Biochemist: The target is phloem sap 13 kDa protein 1, from Mesangiospermae: MGQLFSSPAADEGNSPVVAIHSENAWNDHWKSHKDSSKLMVIDFSASWCGPCRFIEPAFKAMAAKYTDVVFVKIDVDELSEVAQQWQVQAMPTFVLVKGGSEVGRVVGAKKDELEKKIEQLRA

The starting nanobody is: EVQLVESGGGLVQPGGSLTLSCAASGFGSRIISGAWYRQAPGKKRELVAGVISPDFTFYMDSVKGRFTISRDNAKNSVYLQMNSLRAEDTAVYYCAAQGPFDADKNYWGQGTLVTVSS

Backbone model:
Amino acid sequence: MGQLFSSPAADEGNSPVVAIHSENAWNDHWKSHKDSSKLMVIDFSASWCGPCRFIEPAFKAMAAKYTDVVFVKIDVDELSEVAQQWQVQAMPTFVLVKGGSEVGRVVGAKKDELEKKIEQLRA
Amino acid sequence: EVQLVESGGGLVQPGGSLTLSCAASGFGSRIISGAWYRQAPGKKRELVAGVISPDFTFYMDSVKGRFTISRDNAKNSVYLQMNSLRAEDTAVYYCAAQGPFDADKNYWGQGTLVTVSS
Repeated sequence: MGQLFSSPAADEGNSPVVAIHSENAWNDHWKSHKDSSKLMVIDFSASWCGPCRFIEPAFKAMAAKYTDVVFVKIDVDELSEVAQQWQVQAMPTFVLVKGGSEVGRVVGAKKDELEKKIEQLRA
Repeated sequence: EVQLVESGGGLVQPGGSLTLSCAASGFGSRIISGAWYRQAPGKKRELVAGVISPDFTFYMDSVKGRFTISRDNAKNSVYLQMNSLRAEDTAVYYCAAQGPFDADKNYWGQGTLVTVSS
């Protein structure tokens, strides 16, 4: 039995992934980031999405590793108008934003591709 | 490509029950998760229930205790058991699913009408 899948991760209180649950919270977060030089990665997901659940531990690990990057999670069924505004048609979709502009996008639970884009774009 | 066919809708009296079925077919049609949405006239489509596995299901608050979602891997199908139906449950119900090879896509059915009325 491998430790990778049986260990309850000790990242509960230290996960820097920001879960956004309202349009007002999204708008506030967007305004704060729009003038920032930091990369933001937005995880658009759904509660019933199996691939979203598969990649979630890796997404949390990236958030802990890249402390100079803002990691955000949005449930597409909770914030459907925001997901539509960003033209999200599949889950998970990761949108990478810098300086108020989309600079990259990864569609699907492609953790290696996502991490490569984060490395490339965070500088 | 996955094709979803819903069935089981119809007219039912308040307090009655219906079972909605959603069968997935097509090349590469194995589904790994499913959901039921509904849309009443003039309202936004809303998530009713979702299932990844028997231990991971989700329900909107107004249907908890009345509706049960399940998945049958052998039949490549998703079911919604609806009990204690109310007039407010009247809507077109849509099945959604994801497959393992196209996990970055959502597939939608055409919808089945449920009418709860005397």

Structural biologist: All the structures and binding effects we discuss are computed predictions rather than measurements.

Biochemist: What does the binder mutation K105L do?

Structural biologist: It is predicted to weaken binding, so the starting design remains the current lead. K105, in CDR3, only grazes target A90, which hardly explains the loss, and the mutant cannot be placed reliably.

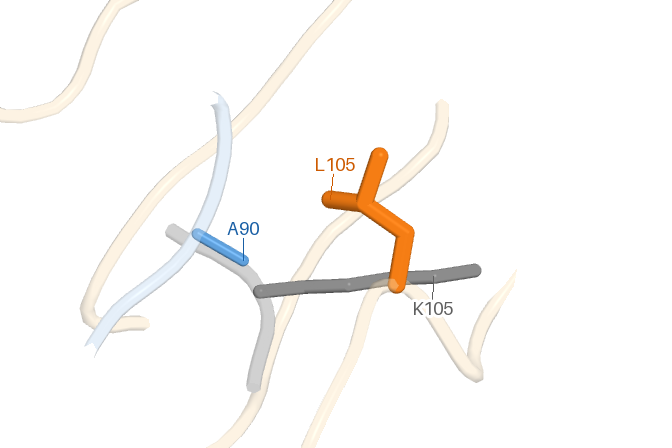
Binder K105L near target A90, with the old side chain gray, the new one orange and target residues blue. These views use one predicted model apiece and draw its polar contacts as dashes; a bond that most other predictions lack is treated as absent in the text.

Biochemist: And F58I with N106I?

Structural biologist: Predicted binding improves, and both enter the current lead. In CDR2, position 58 still rests against target S47 and W48; in CDR3, position 106 still meets target W48 and M91. Isoleucine may suit those last two hydrophobic side chains better than polar asparagine, but neither mutation is tested alone.

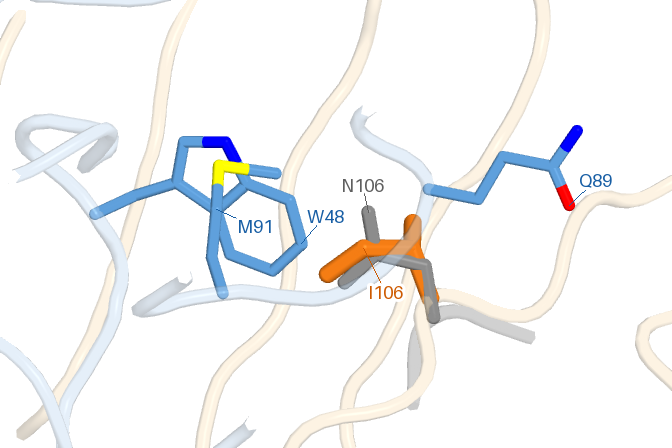
Binder N106I beside target W48, Q89 and M91.

Biochemist: What about I32Y with A35I?

Structural biologist: The modelled interaction gets much weaker. In the current lead's CDR1, I32 brushes target P51 and A35 sits against target W48. The mutant has no dependable pose, perhaps because one or both larger side chains lack room.

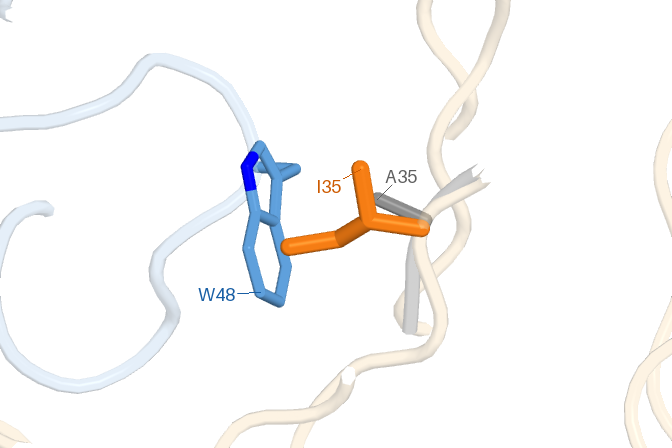
Binder A35I near target W48, with the mutant laid onto the earlier design's pose.

Biochemist: How does Q98Y fare?

Structural biologist: Predicted binding is reduced. Like glutamine, tyrosine at this CDR3 position touches target W48, C49 and P51 and hydrogen-bonds to the target's M91 backbone. Binder D104 loses contact with target G108, so the ring may nudge the loop.

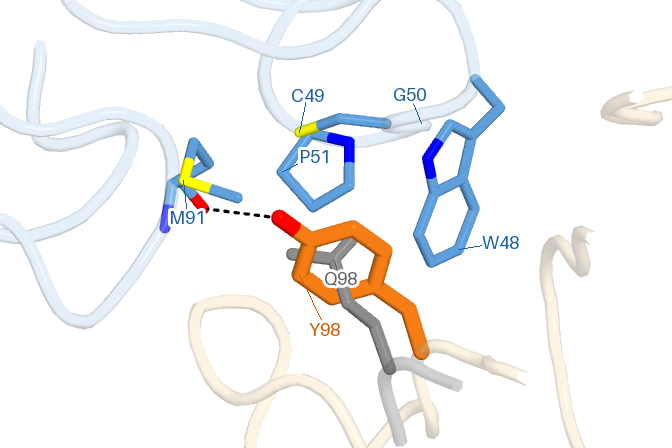
Binder Q98Y among target W48, C49, G50, P51 and M91.

Biochemist: And S33D with Q98T?

Structural biologist: They are predicted to diminish binding sharply. Binder S33, in CDR1, lies against target W48 and hydrogen-bonds to its backbone, while Q98 bonds to the backbone of target M91. No reliable pose emerges. Aspartate may bury a charge, or threonine may be too short.

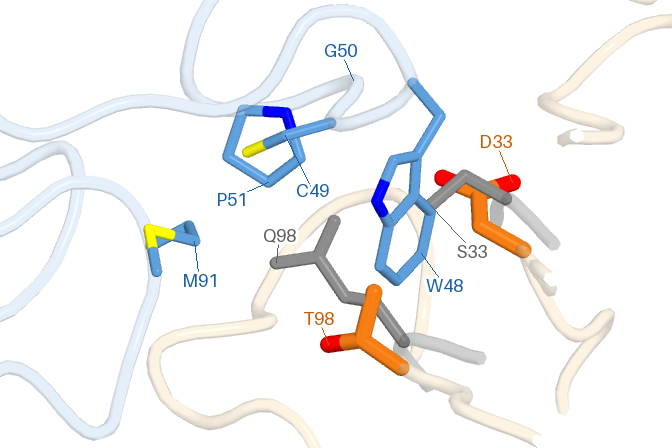
Binder Q98T and S33D with target W48, C49, P51 and M91.

Biochemist: What does S33I do alone?

Structural biologist: Predicted binding falls steeply, and the mutant's placement is uncertain. Isoleucine lacks serine's hydroxyl and adds bulk, so it probably sacrifices the bond to target W48's backbone and crowds the site.

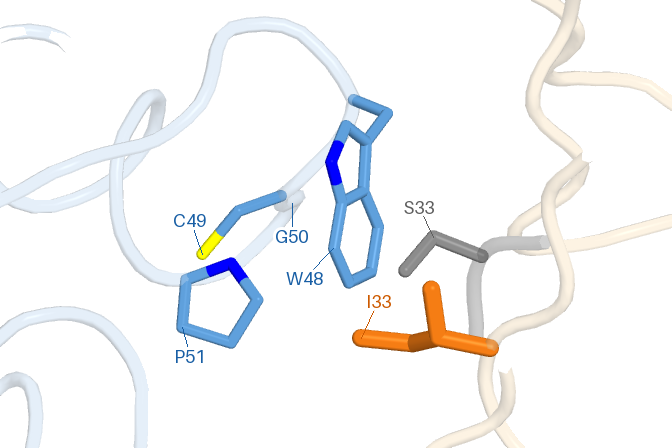
Binder S33I beside target W48, C49, G50 and P51.

Biochemist: And G50R with I52V, in the binder's CDR2?

Structural biologist: The modelled interaction becomes far weaker, with no trustworthy pose. In the current lead, binder G50 just reaches target W48, and I52 leans on target W48, G50 and R53. Arginine may not fit where glycine does, while valine offers less surface.

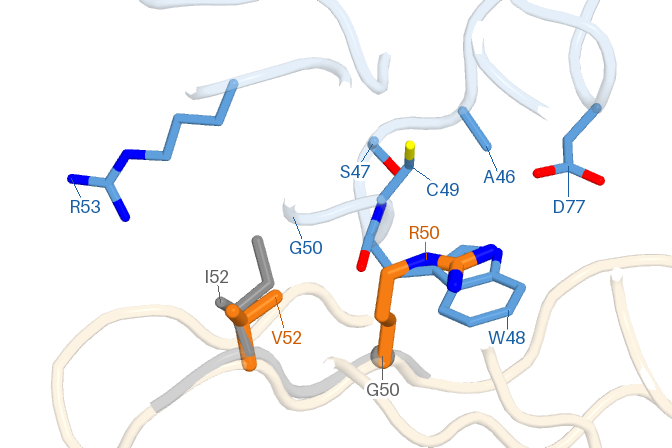
Binder I52V and G50R near target W48, G50, R53 and D77, laid onto the earlier design's pose.

Biochemist: What about I32V with S33R?

Structural biologist: This pair is predicted to weaken binding greatly, and its position on the target is unresolved. It alters a glancing contact with target P51 and replaces the serine bonded to target W48. Bulky arginine is the likelier cause, though the effects aren't separated.

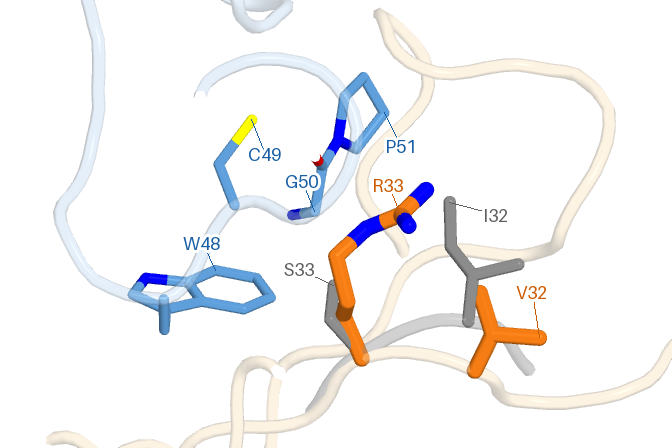
Binder S33R and I32V near target W48 and P51, laid onto the earlier design's pose.

Biochemist: And A35F with I52H?

Structural biologist: Predicted binding is greatly reduced, without a reliable pose. Both original residues give target W48 a nonpolar surface to rest on. Phenylalanine may overfill alanine's space, and histidine changes both shape and polarity.

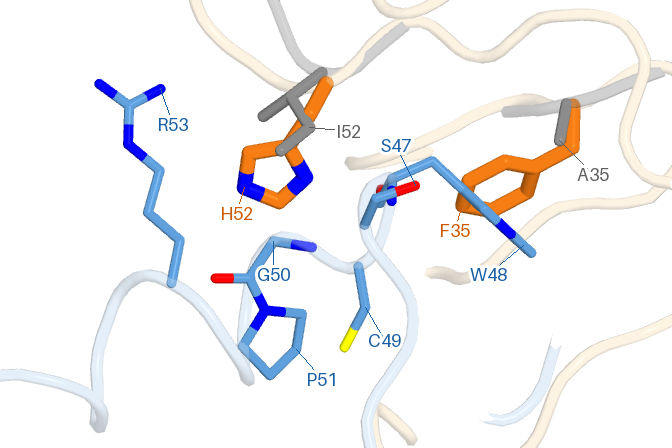
Binder I52H and A35F near target W48, G50 and R53, laid onto the earlier design's pose.

Biochemist: How does F56D fare?

Structural biologist: It is predicted to strengthen binding and joins the current lead. In CDR2, phenylalanine lies against target R53, whereas aspartate forms a salt bridge with it. Pairing opposite charges probably accounts for the gain.

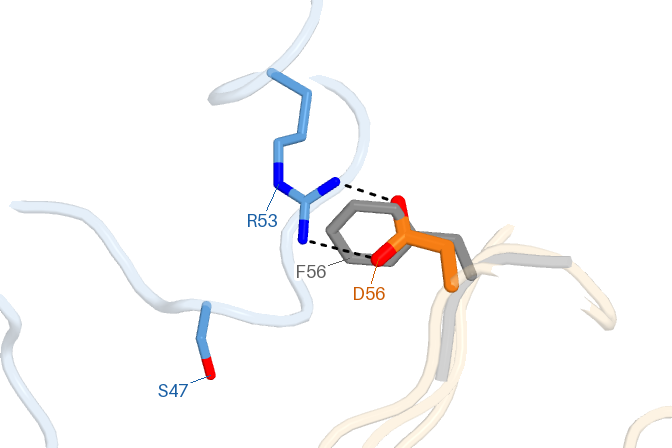
Binder F56D beside target S47 and R53.

Biochemist: What about S33I with I58N?

Structural biologist: The modelled interaction gets weaker. Binder N58 turns a packing contact with target S47 into a hydrogen bond, but position 33 loses target W48 and finds no stable partner. Binder I32, I52 and Q98 also lose target P51, R53 and C49, respectively. Since S33I also fares poorly alone, it is the likely cause.

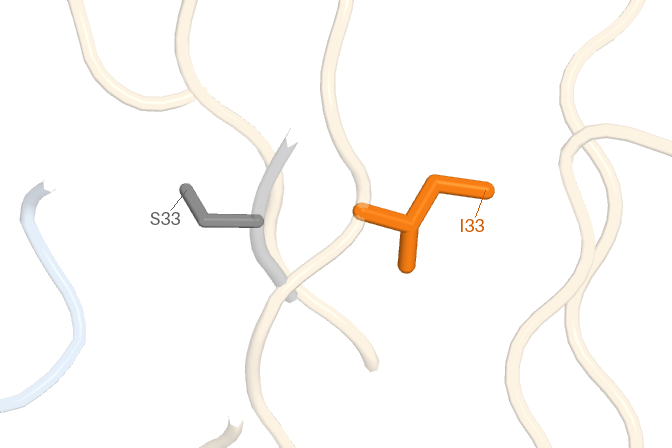
Binder S33I, with the old binder laid onto the new pose and no target residue close enough to draw.

Biochemist: And D104G?

Structural biologist: It is predicted to boost binding, making this mutant the current lead. This CDR3 position keeps its backbone hydrogen bond with target M91 but gives up target V107 and G108, and binder Q98 loses target P51. In exchange, binder I106 gains a backbone-to-backbone bond with target Q89, and I52 gains contact with target G50. Glycine's flexibility may let the loop settle along the target's main chain.

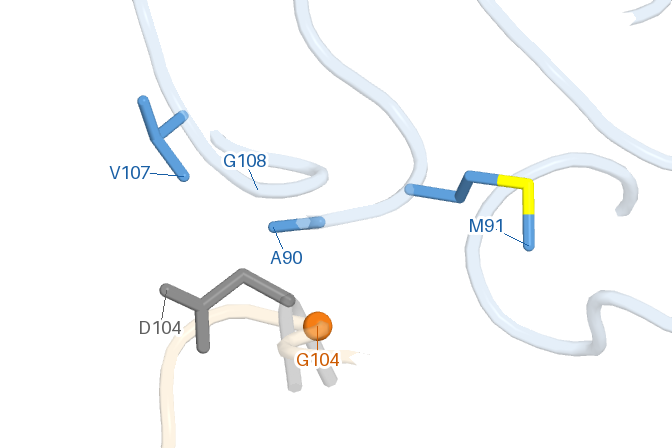
Binder D104G with target A90, M91, V107 and G108.

Biochemist: What does A97K do?

Structural biologist: Predicted binding is reduced. Either residue at this CDR3 position only skims target W48, but binder I52 loses target G50, so the longer lysine may disturb the fit indirectly.

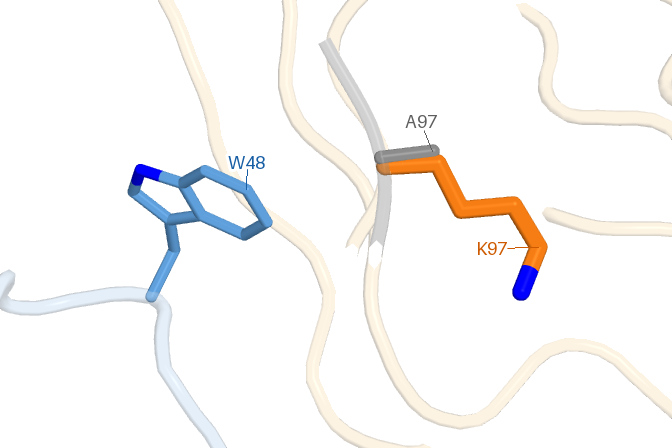
Binder A97K near target W48.

Biochemist: And A103D with I106E?

Structural biologist: Predicted binding is essentially unchanged, so neither is kept. In CDR3, A103 rests on target V107, while aspartate only brushes target V107, G108 and K110. E106 loses target W48 and the bond to Q89, but stays against M91 and hydrogen-bonds to its backbone. Gains elsewhere may compensate: binder I32 meets target G50, S33 bonds to that glycine's backbone, and Q98 regains target P51.

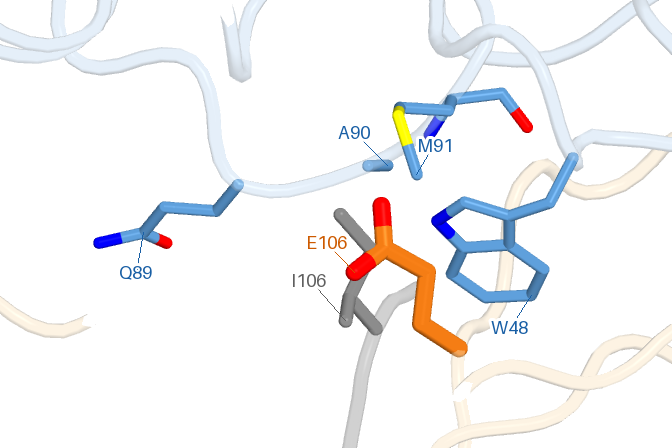
Binder I106E beside target W48, Q89, A90 and M91.

Biochemist: How about K105R?

Structural biologist: The modelled interaction is about as strong, and lysine stays. Lysine lightly touches target Q89 and A90, while arginine keeps the positive charge and grazes only A90. Binder I106 loses its bond to target Q89 at no evident cost.

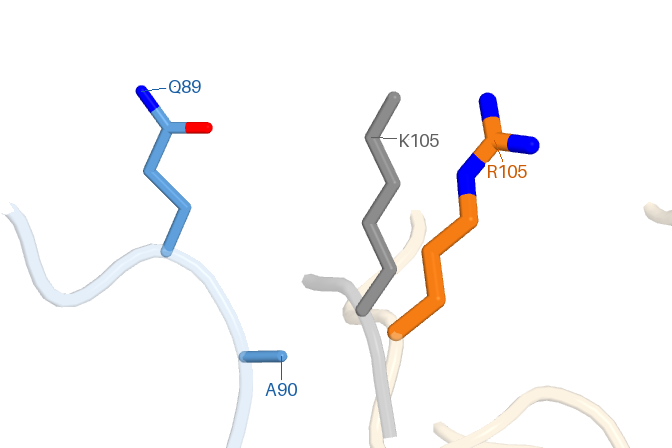
Binder K105R near target Q89 and A90.

Biochemist: And I32E?

Structural biologist: Predicted binding holds roughly steady, so isoleucine remains. Both side chains lie against target P51, suggesting that glutamate's methylene groups can supply this contact too.

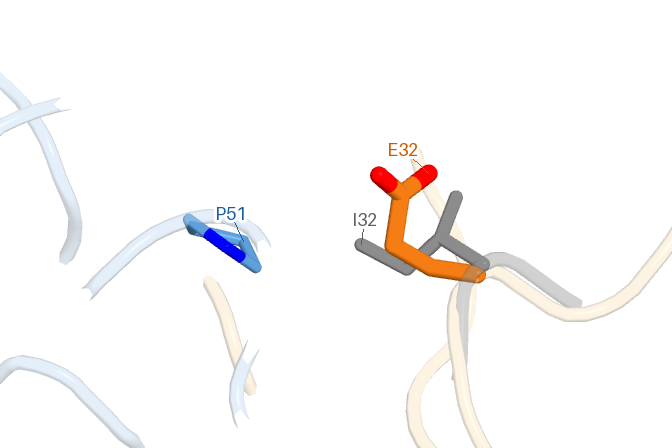
Binder I32E beside target P51.

Biochemist: Which design is best overall?

Structural biologist: The one carrying F56D, F58I, D104G and N106I. It has a confidently modelled interface and far better predicted binding than the start: EVQLVESGGGLVQPGGSLTLSCAASGFGSRIISGAWYRQAPGKKRELVAGVISPDDTIYMDSVKGRFTISRDNAKNSVYLQMNSLRAEDTAVYYCAAQGPFDAGKIYWGQGTLVTVSS

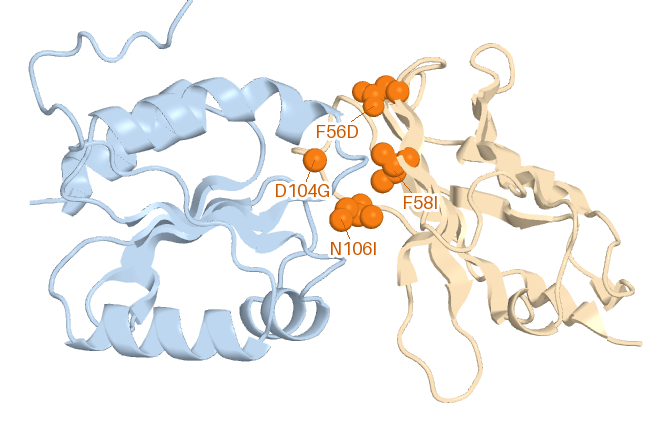
The whole final complex, with the target pale blue, the binder pale orange and side chains that differ from the start as orange spheres.

Biochemist: What does this target want from a binder?

Structural biologist: The predictions favor a snug, largely nonpolar pocket around target W48, formed by binder S33, A35, Y37, L47, I52, A96, Q98 and I106. Framework Y37, never varied here, hydrogen-bonds to target W48 and D77. They also favor small, polar serine at 33 and glutamine at 98 to bond with the target backbone, aspartate at 56 opposite target R53, and glycine at 104, where CDR3 runs along target Q89 to M91. The isoleucines at 58 and 106 are supported as a pair.

They disfavor bulk at 33, tyrosine at 98, lysine at 97 and leucine at 105. Enlarging binder A35 or G50 also looks risky, although that evidence comes only from double mutants.